Designing a minibinder against an HPr family phosphocarrier protein

A leucine stands out from a helix of the target, an HPr family phosphocarrier protein from a Christensenellaceae bacterium. Around it lie a valine, a methionine and small serines, with arginines at the edges of the site. Every structure and every effect on binding described here is predicted by computation, not measured.

The target sequence is: MKETPISIKSLLPFNRQQALRIVSKADNFRAQCLIKSKDGVINAKSVLGLMSLRPGDHRLSCNGVDEEQAHETLLELLSVMLSEK

The starting minibinder, 93 residues long, is: SRRRRAAIAEIRGLYERALRVLREAARTSSPESVVDVMQEVRREAKKMYAGFADDPDLTRRYRRLDRVLARHLGAGNARAFIRAIERYLDGLN

Folding the sequences together gives this model.
């Protein structure tokens, strides 16, 4: 399992198009990809899940045979999108 | 049973997230964007319930709800769509 912190600053951090792009990338990996917080667990392979993320401290967790590559890919994509307005 | 409770928790999670997104979209987005979210809710629900296809009760509940959601989507009626989900969650056990 590969797990690192991510911080979400705003409500509804991803629109539908951004969430679709994240899911498209995540679906290339066999690993289970989760975004965890005190409020619960969101599947990074779910468009609605990503669109429903709340502000606060989260953890990106990837678990599976390709967890390292999945984590690196998703972390970079999320970081780029969260830095956009 | 534990398996059924886990399925109910997964179903509840999807529709609670859907309500959060739909309510915000209805407040801040164009009607066309709200319709797109309604479509996405139906798509993700279909995918989730495919994982429960061997459970006749869950399959029946899904089909009944989705028929109502499809009607409200076709009418462009986001409020009725949201209300149908709220009522479904109230009866989810």
């Amino acid at each position: 399992m590969k797990e690192t912190p991510i911080s979400i600053k705003s409500l509804l951090p991803f629109n539908r198009q951004q969430a679709l792009r994240i899911v498209s990338k995540a679906d290339n990996f066999r690993a289970q990809c989760l975004i965890k917080s005190k409020d619960g667990v969101i599947n990074a392979k779910s468009v609605l899940g990503l669109m429903s993320l709340r502000p606060g401290d989260h953890r990106l967790s990837c678990n599976g045979v390709d967890e390292e590559q999945a984590h690196e890919t998703l972390l970079e994509l999320l970081s780029v999108m969260l830095s956009e307005k | 049973s534990r398996r059924r409770r886990a399925a109910i928790a997964e179903i509840r999670g999807l529709y609670e997230r859907a309500l959060r997104v739909l309510r915000e979209a209805a407040r801040t987005s164009s009607p066309e964007s709200v319709v797109d979210v309604m479509q996405e809710v139906r798509r993700e629900a279909k995918k989730m319930y495919a994982g429960f296809a061997d459970d006749p009760d869950l399959t029946r509940r899904y089909r009944r709800l989705d028929r109502v959601l499809a009607r409200h989507l076709g009418a462009g009626n986001a409020r009725a769509f949201i209300r149908a989900i709220e009522r479904y969650l109230d009866g989810l056990n």

That leucine is the target's L48. On the binder's second helix, E40, V41 and E44 gather around it, while R17, V21 and E24 on the first helix meet the target's S52, M51 and L12. Each variant is made from the best design so far, called the parent, and is compared with it.

What does V41Q do on the binder's second helix? It is predicted to be damaging, and the parent stays. The valine rests against the target's L48, whereas the glutamine variant cannot be placed reliably on the target. A longer, polar side chain is probably a poor neighbour for leucine.

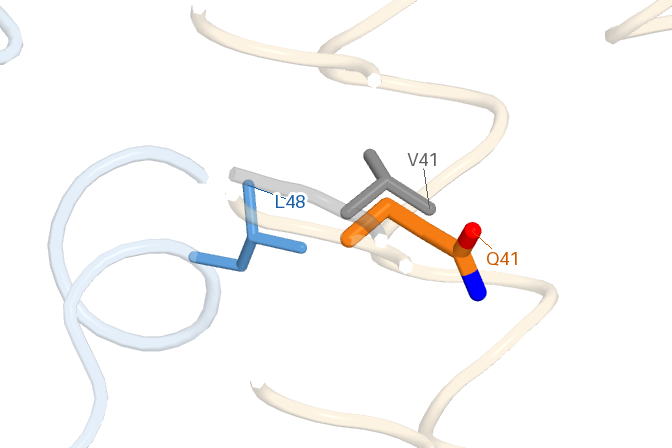
V41Q beside the target's L48, with the old side chain in gray, the new one in orange and the target in blue. In every panel, a dashed line is a polar contact in that particular model; the text goes by what most predictions agree on, which may be fewer bonds.

How does E40K, a charge reversal on the same helix, fare? Predicted affinity falls sharply, so the mutation is dropped. The binder's E40 forms a salt bridge with the target's R16 and lies against its V47 and L48. With lysine, no dependable bound arrangement emerges, plausibly because a positive charge now faces the arginine.

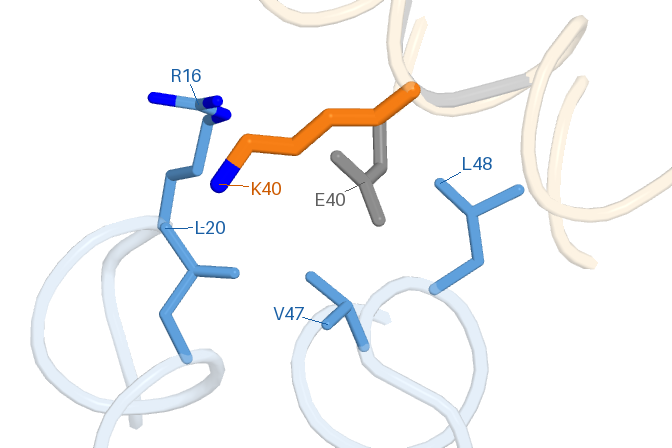
E40K, laid onto the parent's pose, with the target's R16, L20, V47 and L48.

What happens with E44L, one turn further along? This is predicted to be very damaging, and E44 is retained. The glutamate touches the target's S46, V47 and L48, hydrogen bonding to the serine and to the backbone of the other two. Leucine cannot make such bonds, which may be why the variant's position on the target is uncertain.

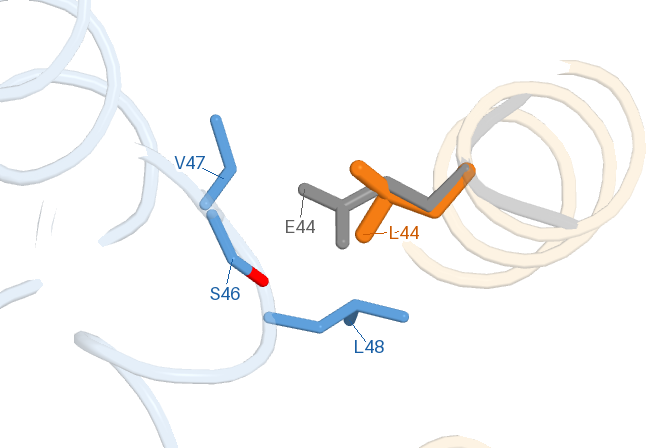
E44L, laid onto the parent's pose, with the target's S46, V47 and L48.

What is the effect of V21N on the binder's first helix? Predicted affinity falls steeply, and the parent stands. The valine sits against the target's M51 and S52, while the asparagine variant yields no trustworthy complex. Burying an amide beside methionine probably costs more in lost contact with water than it returns.

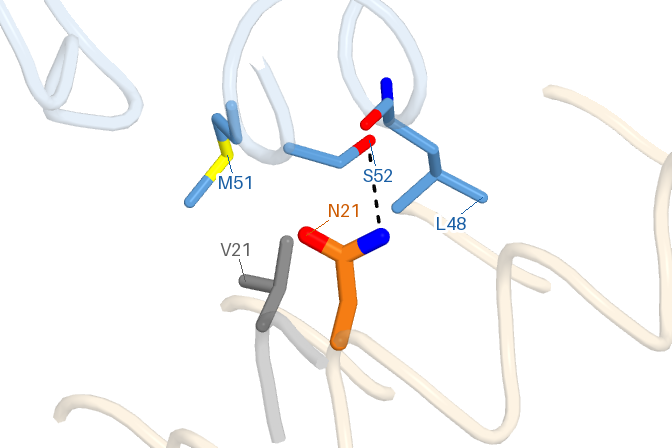
V21N with the target's L48, M51 and S52.

What comes of S33E, early in the second helix? It is predicted to be advantageous, and this variant becomes the parent. Serine has no lasting contact with the target, but glutamate forms a salt bridge with the target's R16. The binder's D36 also pairs with that arginine, E40 gives up its own bridge, and R43 no longer sits close to the like charge. The binder's E44 loses some contact with the target's V47. The gain seems to come from a better arrangement of charges around R16.

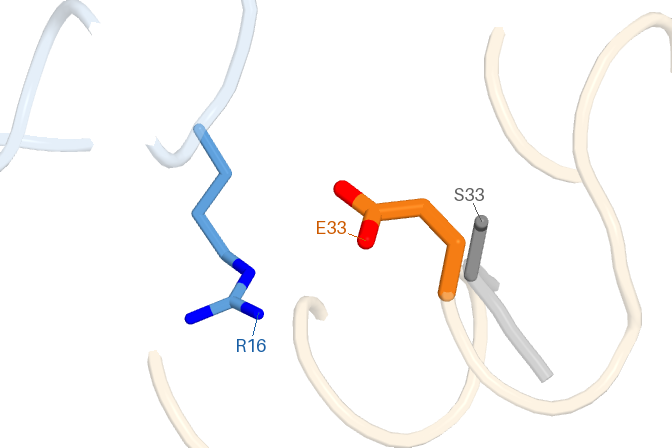
S33E with the target's R16.

How does V41F compare with the parent? Predicted affinity falls, and valine is kept. Both side chains contact the target's L48, so the aromatic ring finds no new partner. The contacts do not explain the loss, though the ring may be too bulky here.

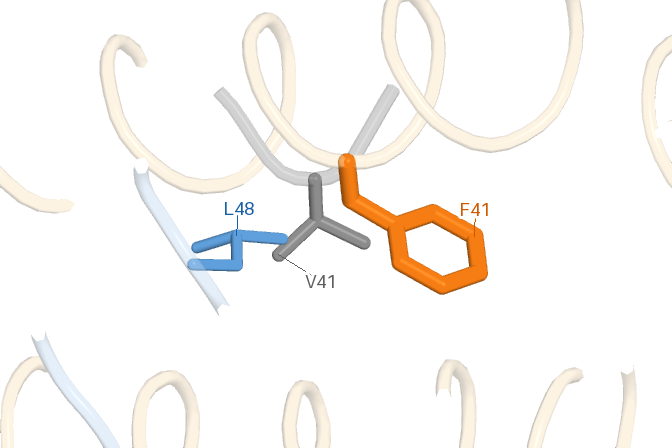
V41F with the target's L48.

What if V41P and E44A are made together? The pair is predicted to be severely damaging and is discarded. In the parent, both residues touch the target's L48, and E44 hydrogen bonds to its S46 and nearby backbone. The variant has no reliable placement. Proline may distort the second helix, and alanine cannot supply those bonds, but their shares of the loss cannot be separated.

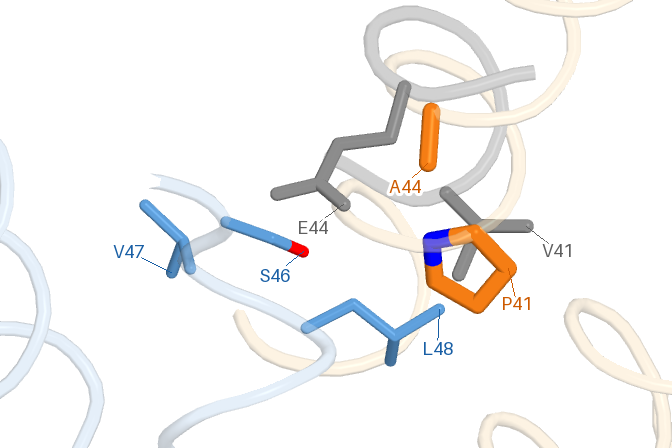
V41P and E44A with the target's S46, V47 and L48.

What do A18V and E24R do together on the first helix? Predicted affinity rises, and both are carried forward. Binder position 18 only grazes the target's L48, as either alanine or valine. At position 24, glutamate lies against the target's L12, whereas arginine rests on its P13 and hydrogen bonds to the backbone of M51. Elsewhere, the binder's E44 loses its bond to the backbone of the target's V47. The new contacts belong to the arginine, but this variant alone cannot assign the credit.

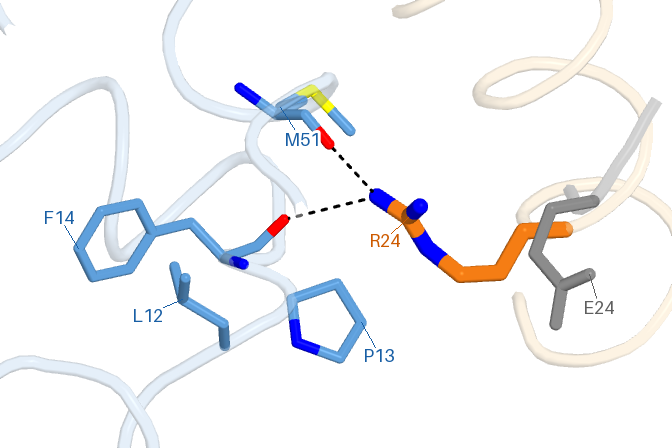
E24R with the target's L12, P13, F14 and M51.

Where does V41A leave the design? It is predicted to be tolerated, with about the same result as the parent, which is kept. Alanine only brushes the target's L48, and the binder's E33 loses some contact with the target's R16. Given the glutamine and phenylalanine results, being small and nonpolar appears to matter more here than pressing closely on the leucine.

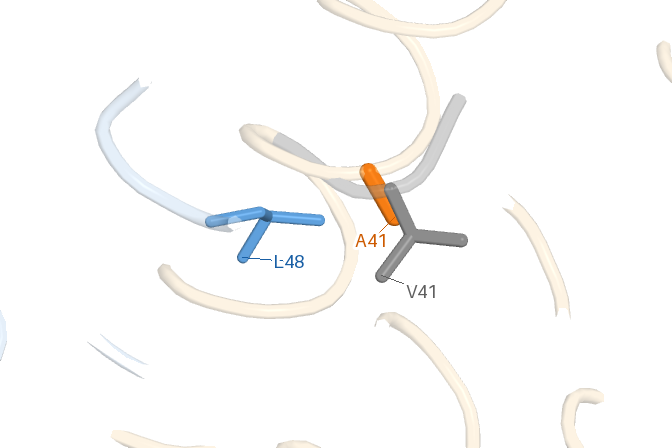
V41A with the target's L48.

What follows from D36E, which lengthens an acid on the second helix? Predicted affinity rises greatly, making this the new parent. Aspartate both touches the target's R16 and forms a salt bridge with it, while glutamate keeps the contact without the bridge. The longer side chain may fit more comfortably, but the contacts do not account for so large a gain.

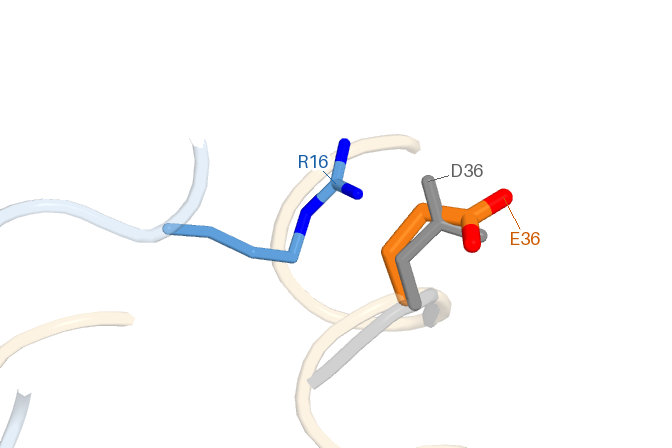
D36E with the target's R16.

How does the design respond to R17T with E40M, one on each helix? The combination is predicted to be highly damaging, and neither is kept. The parent's R17 lies against the target's S52, and its E40 against the target's V47. How the variant would sit is unclear, and either mutation, or both, could be responsible.

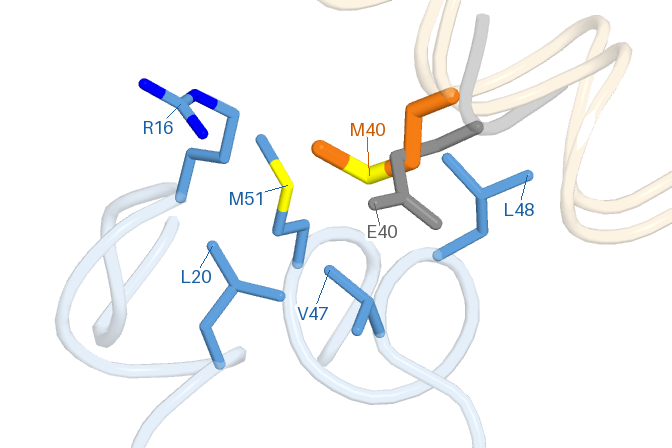
E40M with the target's R16, L20, V47, L48 and M51.

What about R17S on its own? Predicted affinity falls a long way, so arginine stays. Serine replaces the arginine's packing against the target's S52 with a hydrogen bond. The binder's R20 also bonds to S52, and its E40 reaches the target's L48. However, the binder's E33 loses its hold on the target's R16, and R43 of the binder comes near that positive charge. These distant changes may outweigh the new bonds.

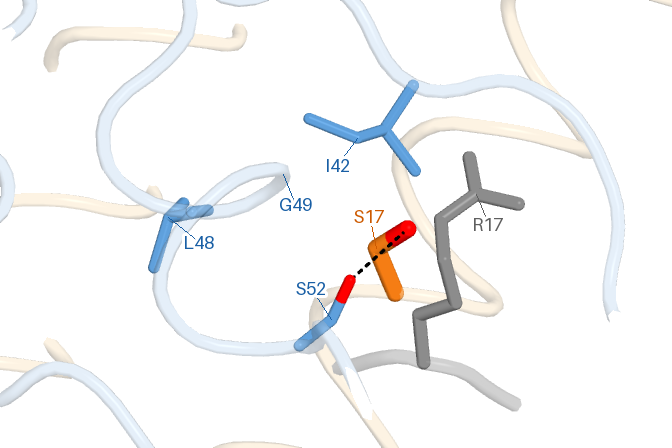
R17S with the target's I42, L48, G49 and S52.

What does E33A do to the parent? It is predicted to be strongly damaging and is set aside. Glutamate lies along the target's R16 and forms a salt bridge with it, while alanine makes no consistent contact. The binder's E36 picks up a bridge to R16, but its R43 also ends up near that arginine. A bridge from position 36 apparently cannot stand in for one from position 33.

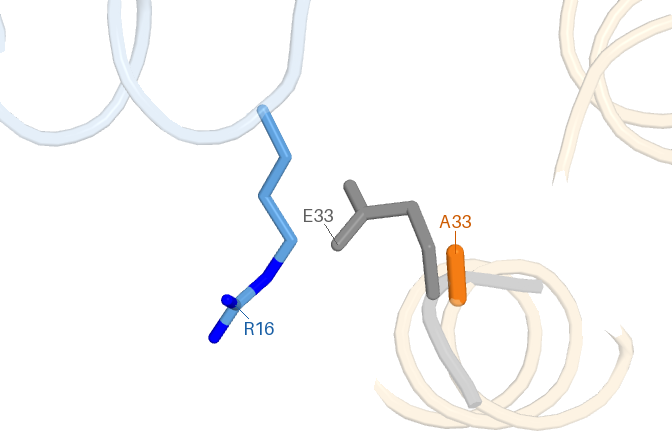
E33A with the target's R16.

And E33D, at the same position? Predicted affinity falls heavily, and glutamate remains. Aspartate preserves the charge, yet the modelled complex becomes unreliable. Because it is one carbon shorter, the likely lesson is that this position needs reach as well as charge to engage the target's R16.

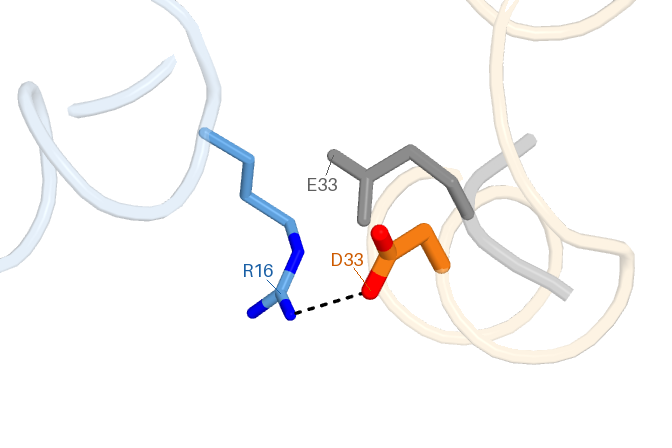
E33D with the target's R16.

What happens when V18A restores the starting residue on the first helix? It is predicted to be advantageous, and the variant takes over as parent. Valine by now rests against the target's L48, and alanine does too, while the binder's L14 gains contact with that leucine. The smaller side chain may let the helix settle closer. This also suggests that E24R supplied the earlier paired gain.

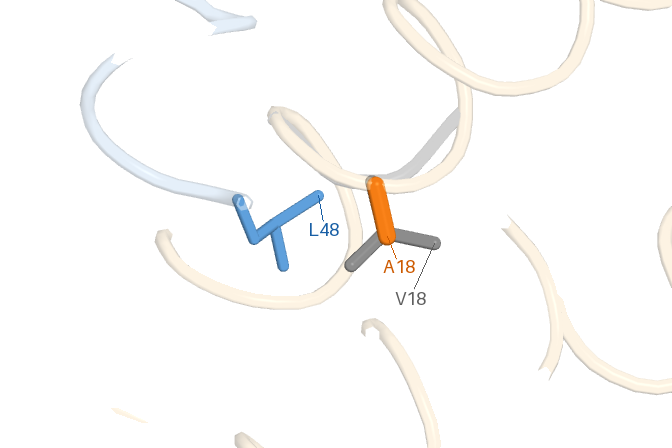
V18A with the target's L48.

How does R17Y fare on that helix? It is predicted to be very damaging, and the parent is unchanged. Arginine touches the target's S52, while tyrosine also meets I42, L48 and G49 and hydrogen bonds to the backbone of the target's own V41. The binder's R20 and E40 gain contacts too, including a salt bridge from E40 to the target's R16. But the binder's A18 and V21 come off L48, and its E33 no longer lies along R16. The ring may win its contacts by displacing more valuable ones.

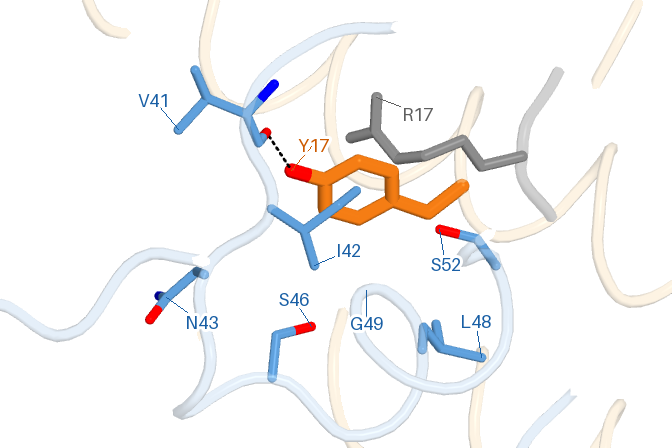
R17Y with target residues including V41, I42, L48, G49 and S52.

What is the result of R24I? Predicted affinity falls sharply, and arginine is retained. Isoleucine trades contact with the target's P13 and the bond to its M51 backbone for contact with its L11 and L12. The binder's R20 gains backbone bonds to the target's L11 and L53, and its E40 bridges to R16. As with R17Y, the binder's A18 and V21 leave the target's L48 and E33 loses some contact with R16, suggesting that arginine at position 24 helps hold the binder in place.

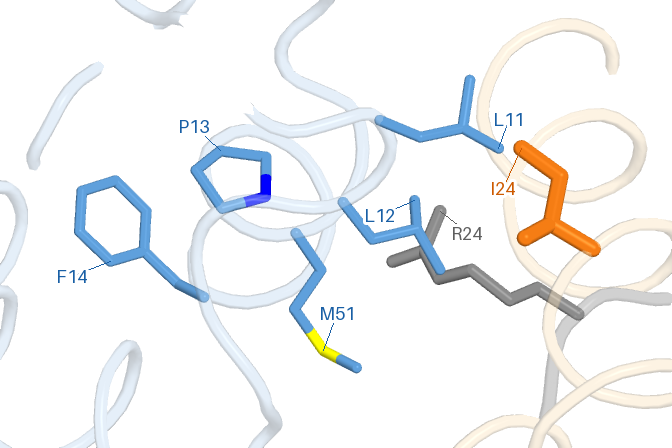
R24I with the target's L11, L12, P13, F14 and M51.

The best design overall carries E24R, S33E and D36E. It is predicted to bind far better than the start, and its interface is modelled with confidence.

Its sequence is: SRRRRAAIAEIRGLYERALRVLRRAARTSSPEEVVEVMQEVRREAKKMYAGFADDPDLTRRYRRLDRVLARHLGAGNARAFIRAIERYLDGLN

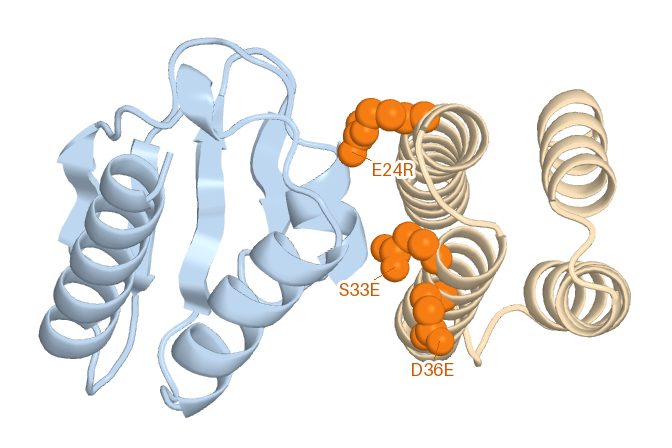
The final complex, with the target in pale blue, the binder in pale orange and the side chains that differ from the start as orange spheres.

What, then, does this target want from a binder? The predictions favor a nonpolar cradle for the target's L48, built from the binder's L14, A18, V21 and V41, with V21 also covering the target's M51. Alanine is preferred to valine at position 18, and either serves at 41. Near the target's R16 they favor glutamate over aspartate at binder positions 33 and 36, with E33 making the salt bridge. They also favor keeping the binder's E40 beside the target's V47, its E44 bonded to the target's S46, and its R17 and R24 against the target's S52 and M51 backbone, respectively.

The predictions argue against polar amides at binder positions 21 and 41, aromatic bulk at 17 or 41, serine at 17, a positive charge at 40, and nonpolar replacements at 24, 33 or 44. Added contacts elsewhere are not expected to help when they loosen the binder's hold on the target's L48 and R16.